# Reading a nanobody interface with 6-carboxy-5,6,7,8-tetrahydropterin synthase

The target is the bacterial enzyme 6-carboxy-5,6,7,8-tetrahydropterin synthase, and the binder is a 125-residue nanobody.

Target sequence: MWIISKEFRFDAAHKLPHHDGKCQRLHGHSFVGKVSIKSDSLKSEGSQVGMVLDYGIIKKYLEPMRDRYLDHHYLNESTGLENPTSEELARWIFNYLKQDGLEGLYSVEIQETCTSSCIYFGEDEA

Starting nanobody: EVQLVESGGGLVQPGGSLRLSCAASGFTISYYAMAWFRQAPGKEREGVSGIKDYIDKTYYADSVKGRFTISSDNAKNTVYLQMNSLRPEDTAVYYCARERFFPRSVLKPEDFDYWGKGTLVTVSS

The site is mostly helical, comprising target K60, Y61, P64, D67, R68, Y69, Y96, Q99 and D100, plus G101 in a loop. Numbering runs sequentially along each chain rather than following an antibody scheme.

All structures and binding effects here are predictions, presumably reasonable guesses, and none is measured. Each candidate carries replacements in the nanobody and is compared with the baseline, the best design so far.

## E99->D + R104->L + K108->E + F112->Y

In CDR3, binder E99 forms a salt bridge with target R68, and binder R104 grazes target Q99. Binder K108 and F112 make no lasting contact.

The candidate ranks higher and becomes the baseline. The shorter D99 keeps the bridge, and L104 makes a backbone hydrogen bond to target Q99. In CDR2, I55 gains contact with target D100, while K57 switches its hydrogen bond from target Y61 to the D100 backbone. No single replacement can be credited.

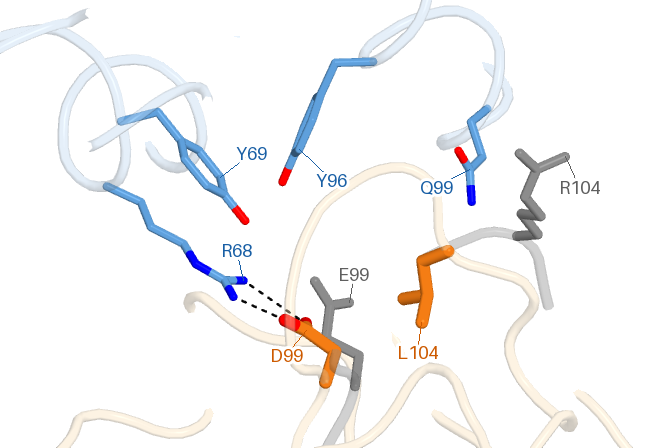
E99->D + R104->L near target R68, Y69, Y96 and Q99, with old side chains gray, new ones orange and target residues blue. These views use one predicted model apiece and draw its polar contacts as dashes; the text counts only contacts that most of the models share.

## F102->H

Binder F102 lies against target W92, N95, Y96 and Q99.

The result is a predicted gain, and H102 is carried forward. It contacts target Y96, Q99 and D100, hydrogen-bonds to the latter two, and adds a backbone hydrogen bond to target Y69. Histidine probably suits this partly polar patch because its ring offers nitrogens that phenylalanine lacks. Nearby, binder L104 exchanges its hydrogen bond to target Q99 for packing.

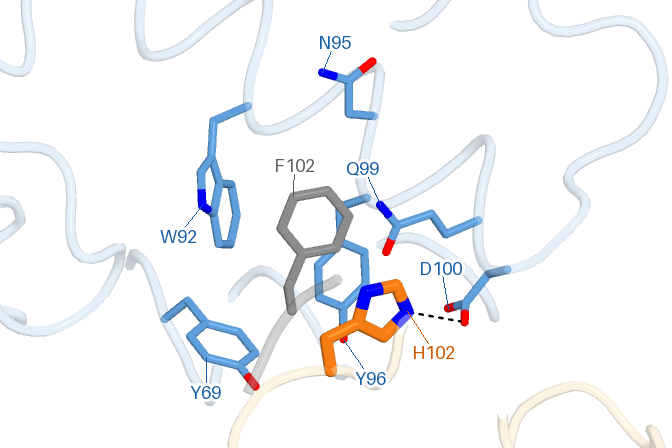
F102->H among target Y69, W92, N95, Y96, Q99 and D100.

## I55->M + L104->P

Binder I55 rests against target K60, Y61 and D100, and binder L104 against target Q99.

Predicted binding is far weaker, with no reliable placement of the nanobody. Methionine may fit less snugly than branched isoleucine, or proline may distort CDR3; the pair cannot be separated.

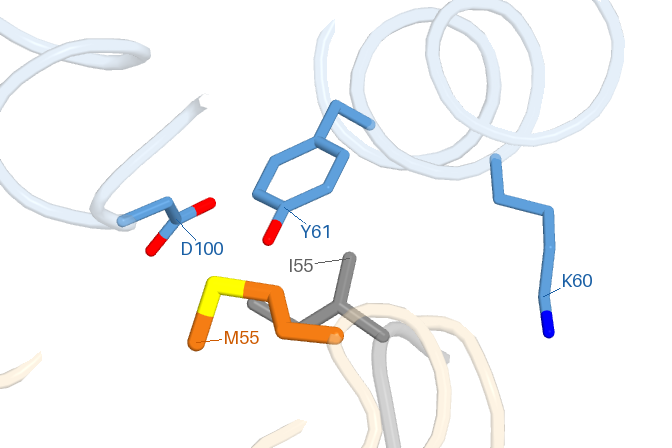
I55->M beside target K60, Y61 and D100.

## F101->D + S105->N

Binder F101 touches target Y69, T79 and W92, whereas binder S105 has no stable partner.

The calculation favors this pair, and both enter the baseline. D101 gives up the ring's packing for a hydrogen bond to target Y69, and binder R100 gains a backbone hydrogen bond to target R68. A small polar residue may seat the loop better, although N105, still without a partner, could contribute indirectly.

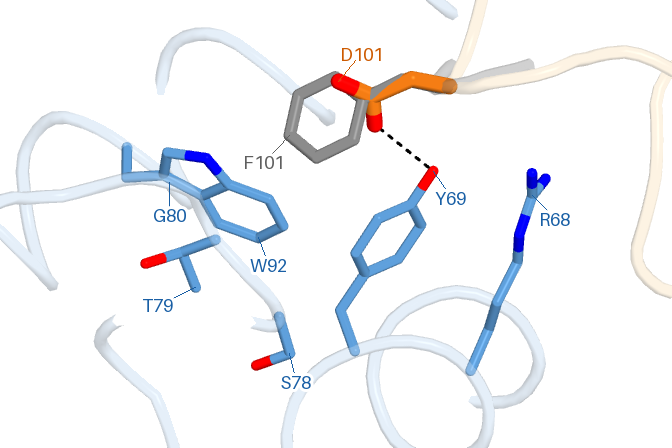
F101->D with target R68, Y69, S78, T79, G80 and W92.

## Y54->M

In CDR2, Y54 lies against target P64 and D100 and hydrogen-bonds to D100.

This candidate is predicted to bind more weakly. M54 retains only P64, and binder H102 loses its backbone bond to target Y69 and its packing against Q99, though it gains a bond to Y96. Tyrosine likely helps by combining a ring for the proline with a hydroxyl for the carboxylate.

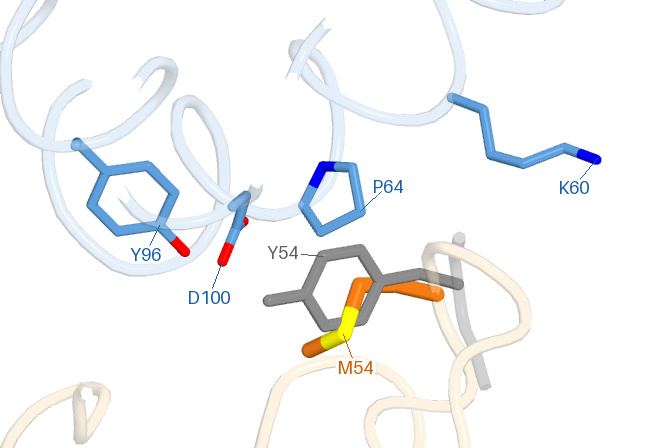
Y54->M near target K60, P64, Y96 and D100.

## H102->Y

Binder H102 nestles against target Y96, Q99 and D100, hydrogen-bonding to Q99 and D100 and, through its backbone, to Y69 and Q99.

Tyrosine ranks lower. It recovers phenylalanine's contacts and bonds to the backbone of target N95 and Y96, but loses the Q99 and D100 hydrogen bonds. Binder R100, P103 and L104 lose contacts too. Both larger rings sit toward target W92, suggesting that compact histidine better reaches the polar partners.

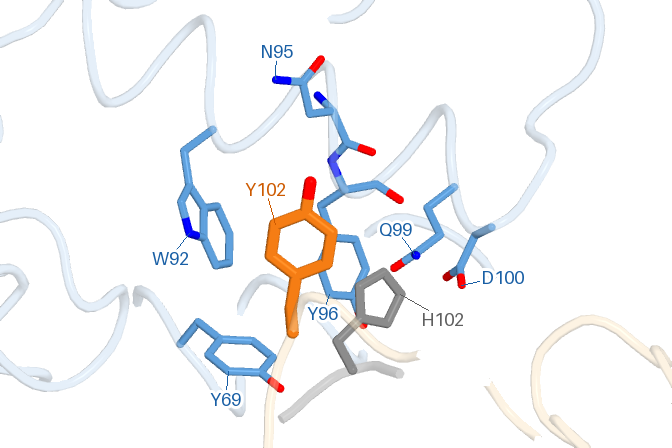
H102->Y among target Y69, W92, N95, Y96, Q99 and D100.

## I55->T + D99->K + D101->G + P103->T

Binder I55 touches target Y61 and D100, and binder D99 pairs with target R68. Binder D101 hydrogen-bonds to target Y69, and the P103 backbone to target Q99.

A large predicted loss follows, leaving the binding geometry uncertain. Lysine facing target R68 would turn attraction into repulsion, one plausible cause among several.

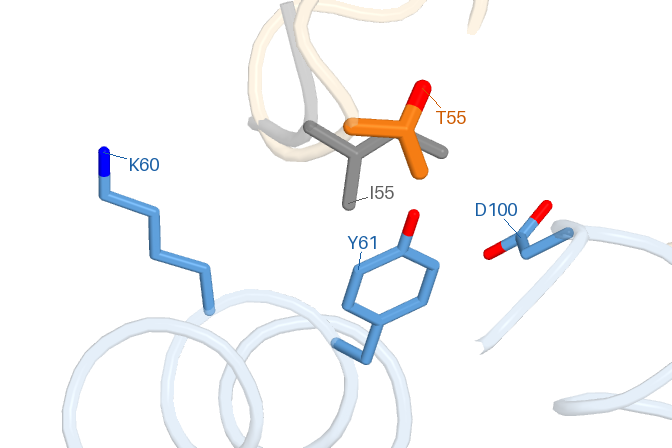
I55->T, overlaid on the earlier pose, with target K60, Y61 and D100.

## R100->P + D101->T

Binder R100 makes a backbone hydrogen bond to target R68, and binder D101 bonds to target Y69.

The pair is strongly disfavored by the calculation, and no trustworthy complex emerges. Proline restricts the backbone and threonine branches close to it, so either might disturb this stretch of CDR3.

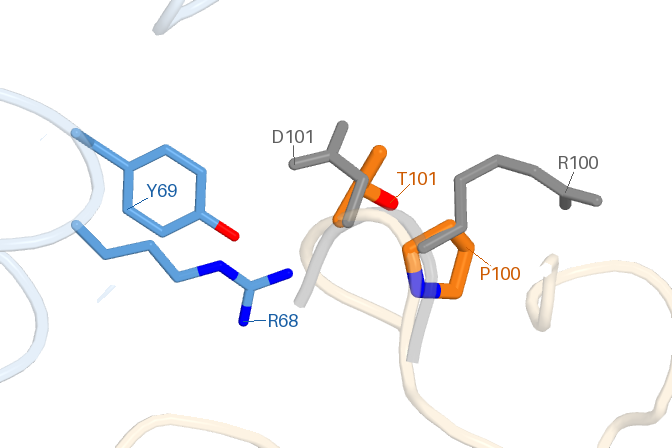
R100->P + D101->T beside target R68 and Y69.

## Y54->G + I55->A + D99->L + P103->L

Binder Y54 and I55 together cover target Y61, P64 and D100. Binder D99 bridges to target R68, and P103 bonds to target Q99.

The candidate ranks far lower and has no dependable pose. Stripping CDR2 side chains while removing the charge opposite R68 probably weakens separate parts of the interface at once.

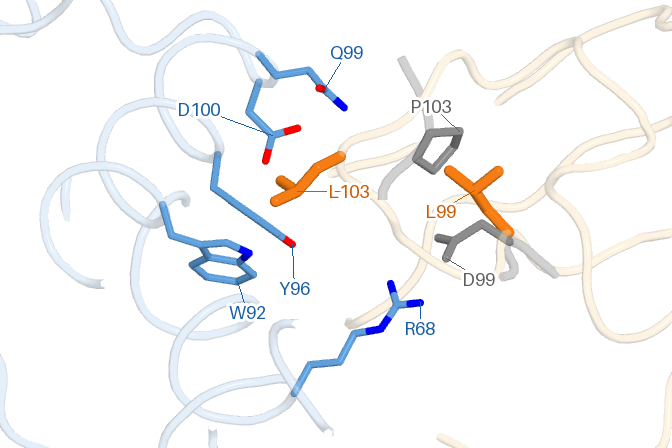
D99->L + P103->L, overlaid on the earlier pose, with target R68, W92, Y96, Q99 and D100.

## D99->E + D101->G + H102->F + L104->E

Binder D99 and D101 engage target R68 and Y69. Binder H102 bonds to target Y69, Q99 and D100, and L104 leans on Q99.

Here predicted binding is much weaker, and the docking is unresolved. Binder E99 and F102 both worked within the starting interface, so those reversions alone seem an incomplete explanation. Glycine may also loosen the loop, and E104 adds charge near target D100.

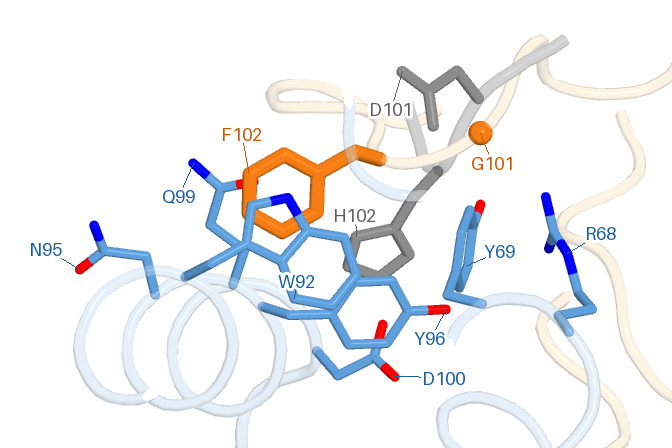
D101->G + H102->F with target R68, Y69, W92, N95, Y96, Q99 and D100.

## S30->L + L104->Q

In CDR1, S30 only brushes target P64; binder L104 rests on target Q99.

The ranking is essentially unchanged, so the baseline stays. L30 finds no regular partner, and Q104 preserves the Q99 contact. Position 104 apparently need not be hydrophobic.

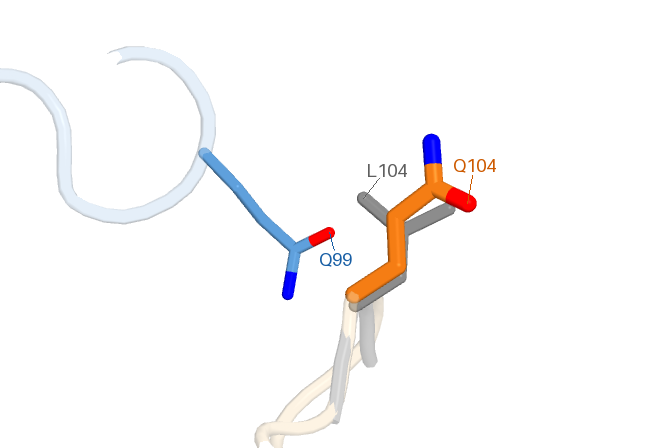
L104->Q beside target Q99.

## Y31->N + Y32->I + Y54->R + D101->E

Binder Y31 contacts target P64 and D67, hydrogen-bonding to D67 and, by its backbone, to R68. Binder Y32 lies along target R68, Y54 spans target P64 and D100, and D101 bonds to target Y69.

The calculation strongly disfavors this set and settles on no credible arrangement. Losing the aromatic rings probably removes much of the surface that fits the helix, though E101 may also matter.

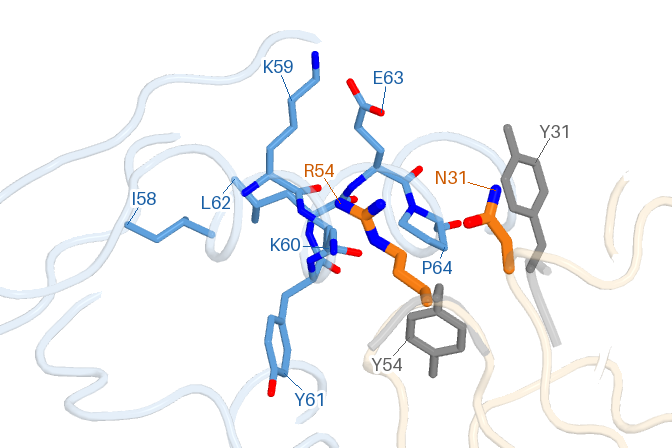
Y31->N + Y54->R, overlaid on the earlier pose, with target I58 through P64.

## S30->V + D101->M

Binder S30 skims target P64, while binder D101 hydrogen-bonds to target Y69.

The outcome is a predicted loss. V30 has no persistent contact, and M101 touches Y69 without bonding to it. Binder Y31 also loses target D67, and H102 its backbone bond to target Q99. Like phenylalanine, methionine may be a poorer partner for Y69 than aspartate, but V30 could be disturbing neighboring Y31.

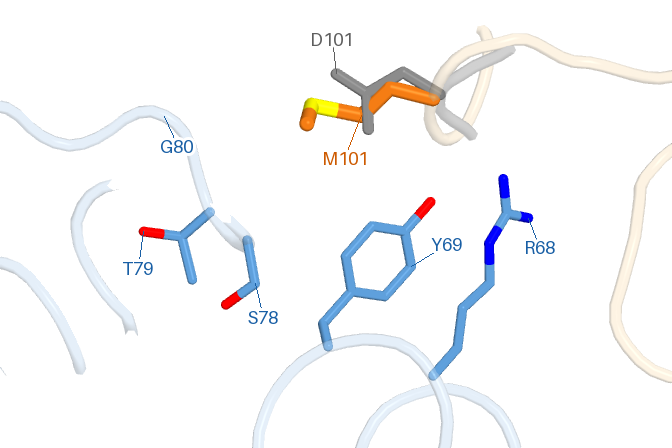
D101->M with target R68, Y69, S78, T79 and G80.

## Y31->L + Y54->R + R100->K + D101->N

Binder Y31 and Y54 both touch target P64 and hydrogen-bond to target D67 and D100, respectively. Binder R100 and D101 bond to target R68 and Y69.

This combination ranks lower. K100 and N101 preserve their predecessors' bonds. L31 keeps P64 and the backbone bond to R68 but loses D67; R54 keeps P64 but trades D100 for a salt bridge with target E63. That bridge seemingly fails to repay the lost tyrosine contacts, although the altered charge at binder 101 may count too.

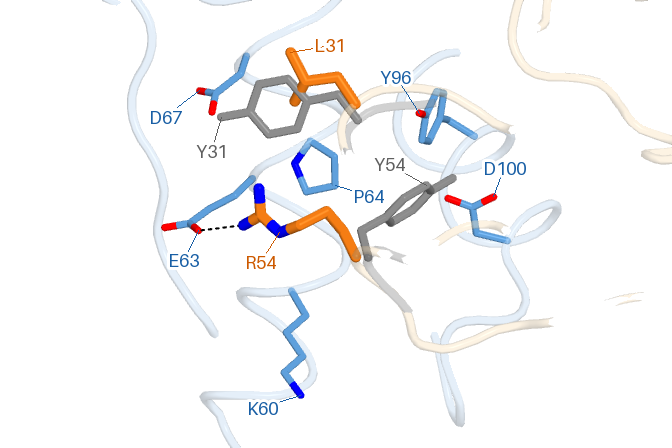
Y31->L + Y54->R near target K60, E63, P64, D67, Y96 and D100.

## Y54->M + D56->S + D99->S + P103->D

Binder Y54 contacts target P64 and D100, and P103 bonds to target Q99. Binder D56 and D99 form salt bridges with target K60 and R68.

The candidate is predicted to bind far more weakly, and in a different pose. M54 moves to target W92, N95, Y96 and Q99, neither serine holds a contact, and D103 just reaches target G101. The lost bridges may have helped orient the nanobody.

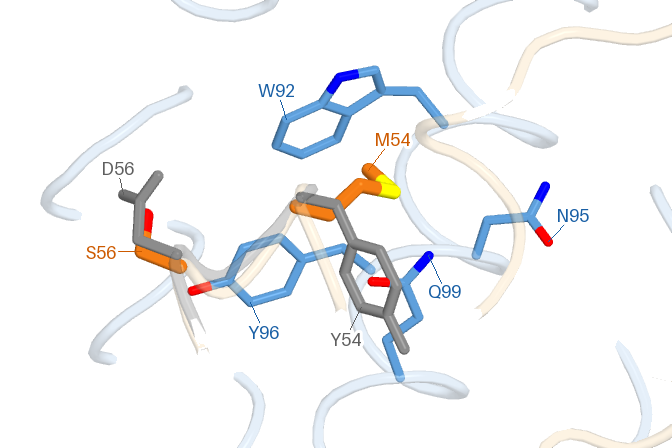
Y54->M + D56->S, with the old binder overlaid on the new pose, near target W92, N95, Y96 and Q99.

## S30->P + I55->N + K57->V + D99->Y

Binder S30 lightly touches target P64, and I55 meets target Y61 and D100. Binder K57 bonds to the backbone of target D100, and D99 pairs with target R68.

Another large predicted loss results, without a convincing bound structure. Valine cannot supply lysine's side-chain hydrogen bond, and tyrosine cannot supply aspartate's charge; either could contribute.

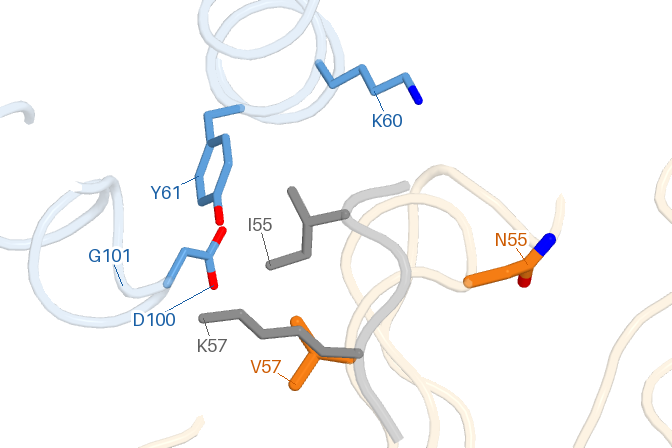
I55->N + K57->V, overlaid on the earlier pose, with target K60, Y61, D100 and G101.

## Y32->F

Binder Y32 lies along target R68.

The calculation shows no clear preference, and Y32 stays. F32 makes the same contact, suggesting that the hydroxyl is dispensable.

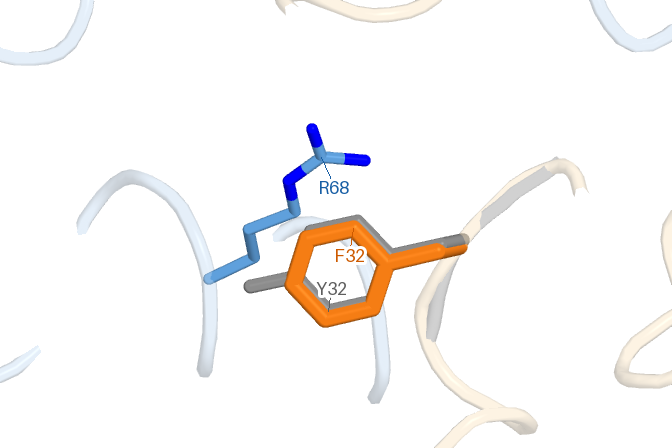
Y32->F beside target R68.

## The resulting design and the target's preferences

The best design carries E99->D + F101->D + F102->H + R104->L + S105->N + K108->E + F112->Y. It ranks far above the start, with a confidently predicted interface.

Final nanobody: EVQLVESGGGLVQPGGSLRLSCAASGFTISYYAMAWFRQAPGKEREGVSGIKDYIDKTYYADSVKGRFTISSDNAKNTVYLQMNSLRPEDTAVYYCARDRDHPLNVLEPEDYDYWGKGTLVTVSS

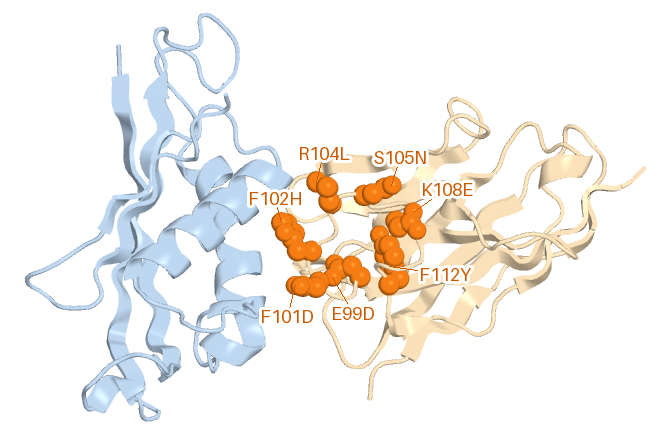
The final complex, with target pale blue, binder pale orange and side chains differing from the start as orange spheres.

The predictions favor histidine at binder 102, bonding to target Q99 and D100, and tyrosine at binder 54, spanning target P64 and D100. Single replacements support both. Evidence from combined changes points to aspartate at binder 101 for target Y69, an acid at binder 99 for target R68, and tyrosine at binder 31 for target D67.

The modelled interface also uses binder I55 against target Y61, D56 opposite target K60, K52 and K57 at target D100, and backbone bonds from binder R100 and P103. Binder 32 accepts tyrosine or phenylalanine, and binder 104 appears to accept leucine or glutamine.

The calculations argue against larger rings at binder 102 and methionine at 54. Less directly, they discourage removing the salt bridges, placing proline at binder 100 or 104, and replacing several interface residues at once.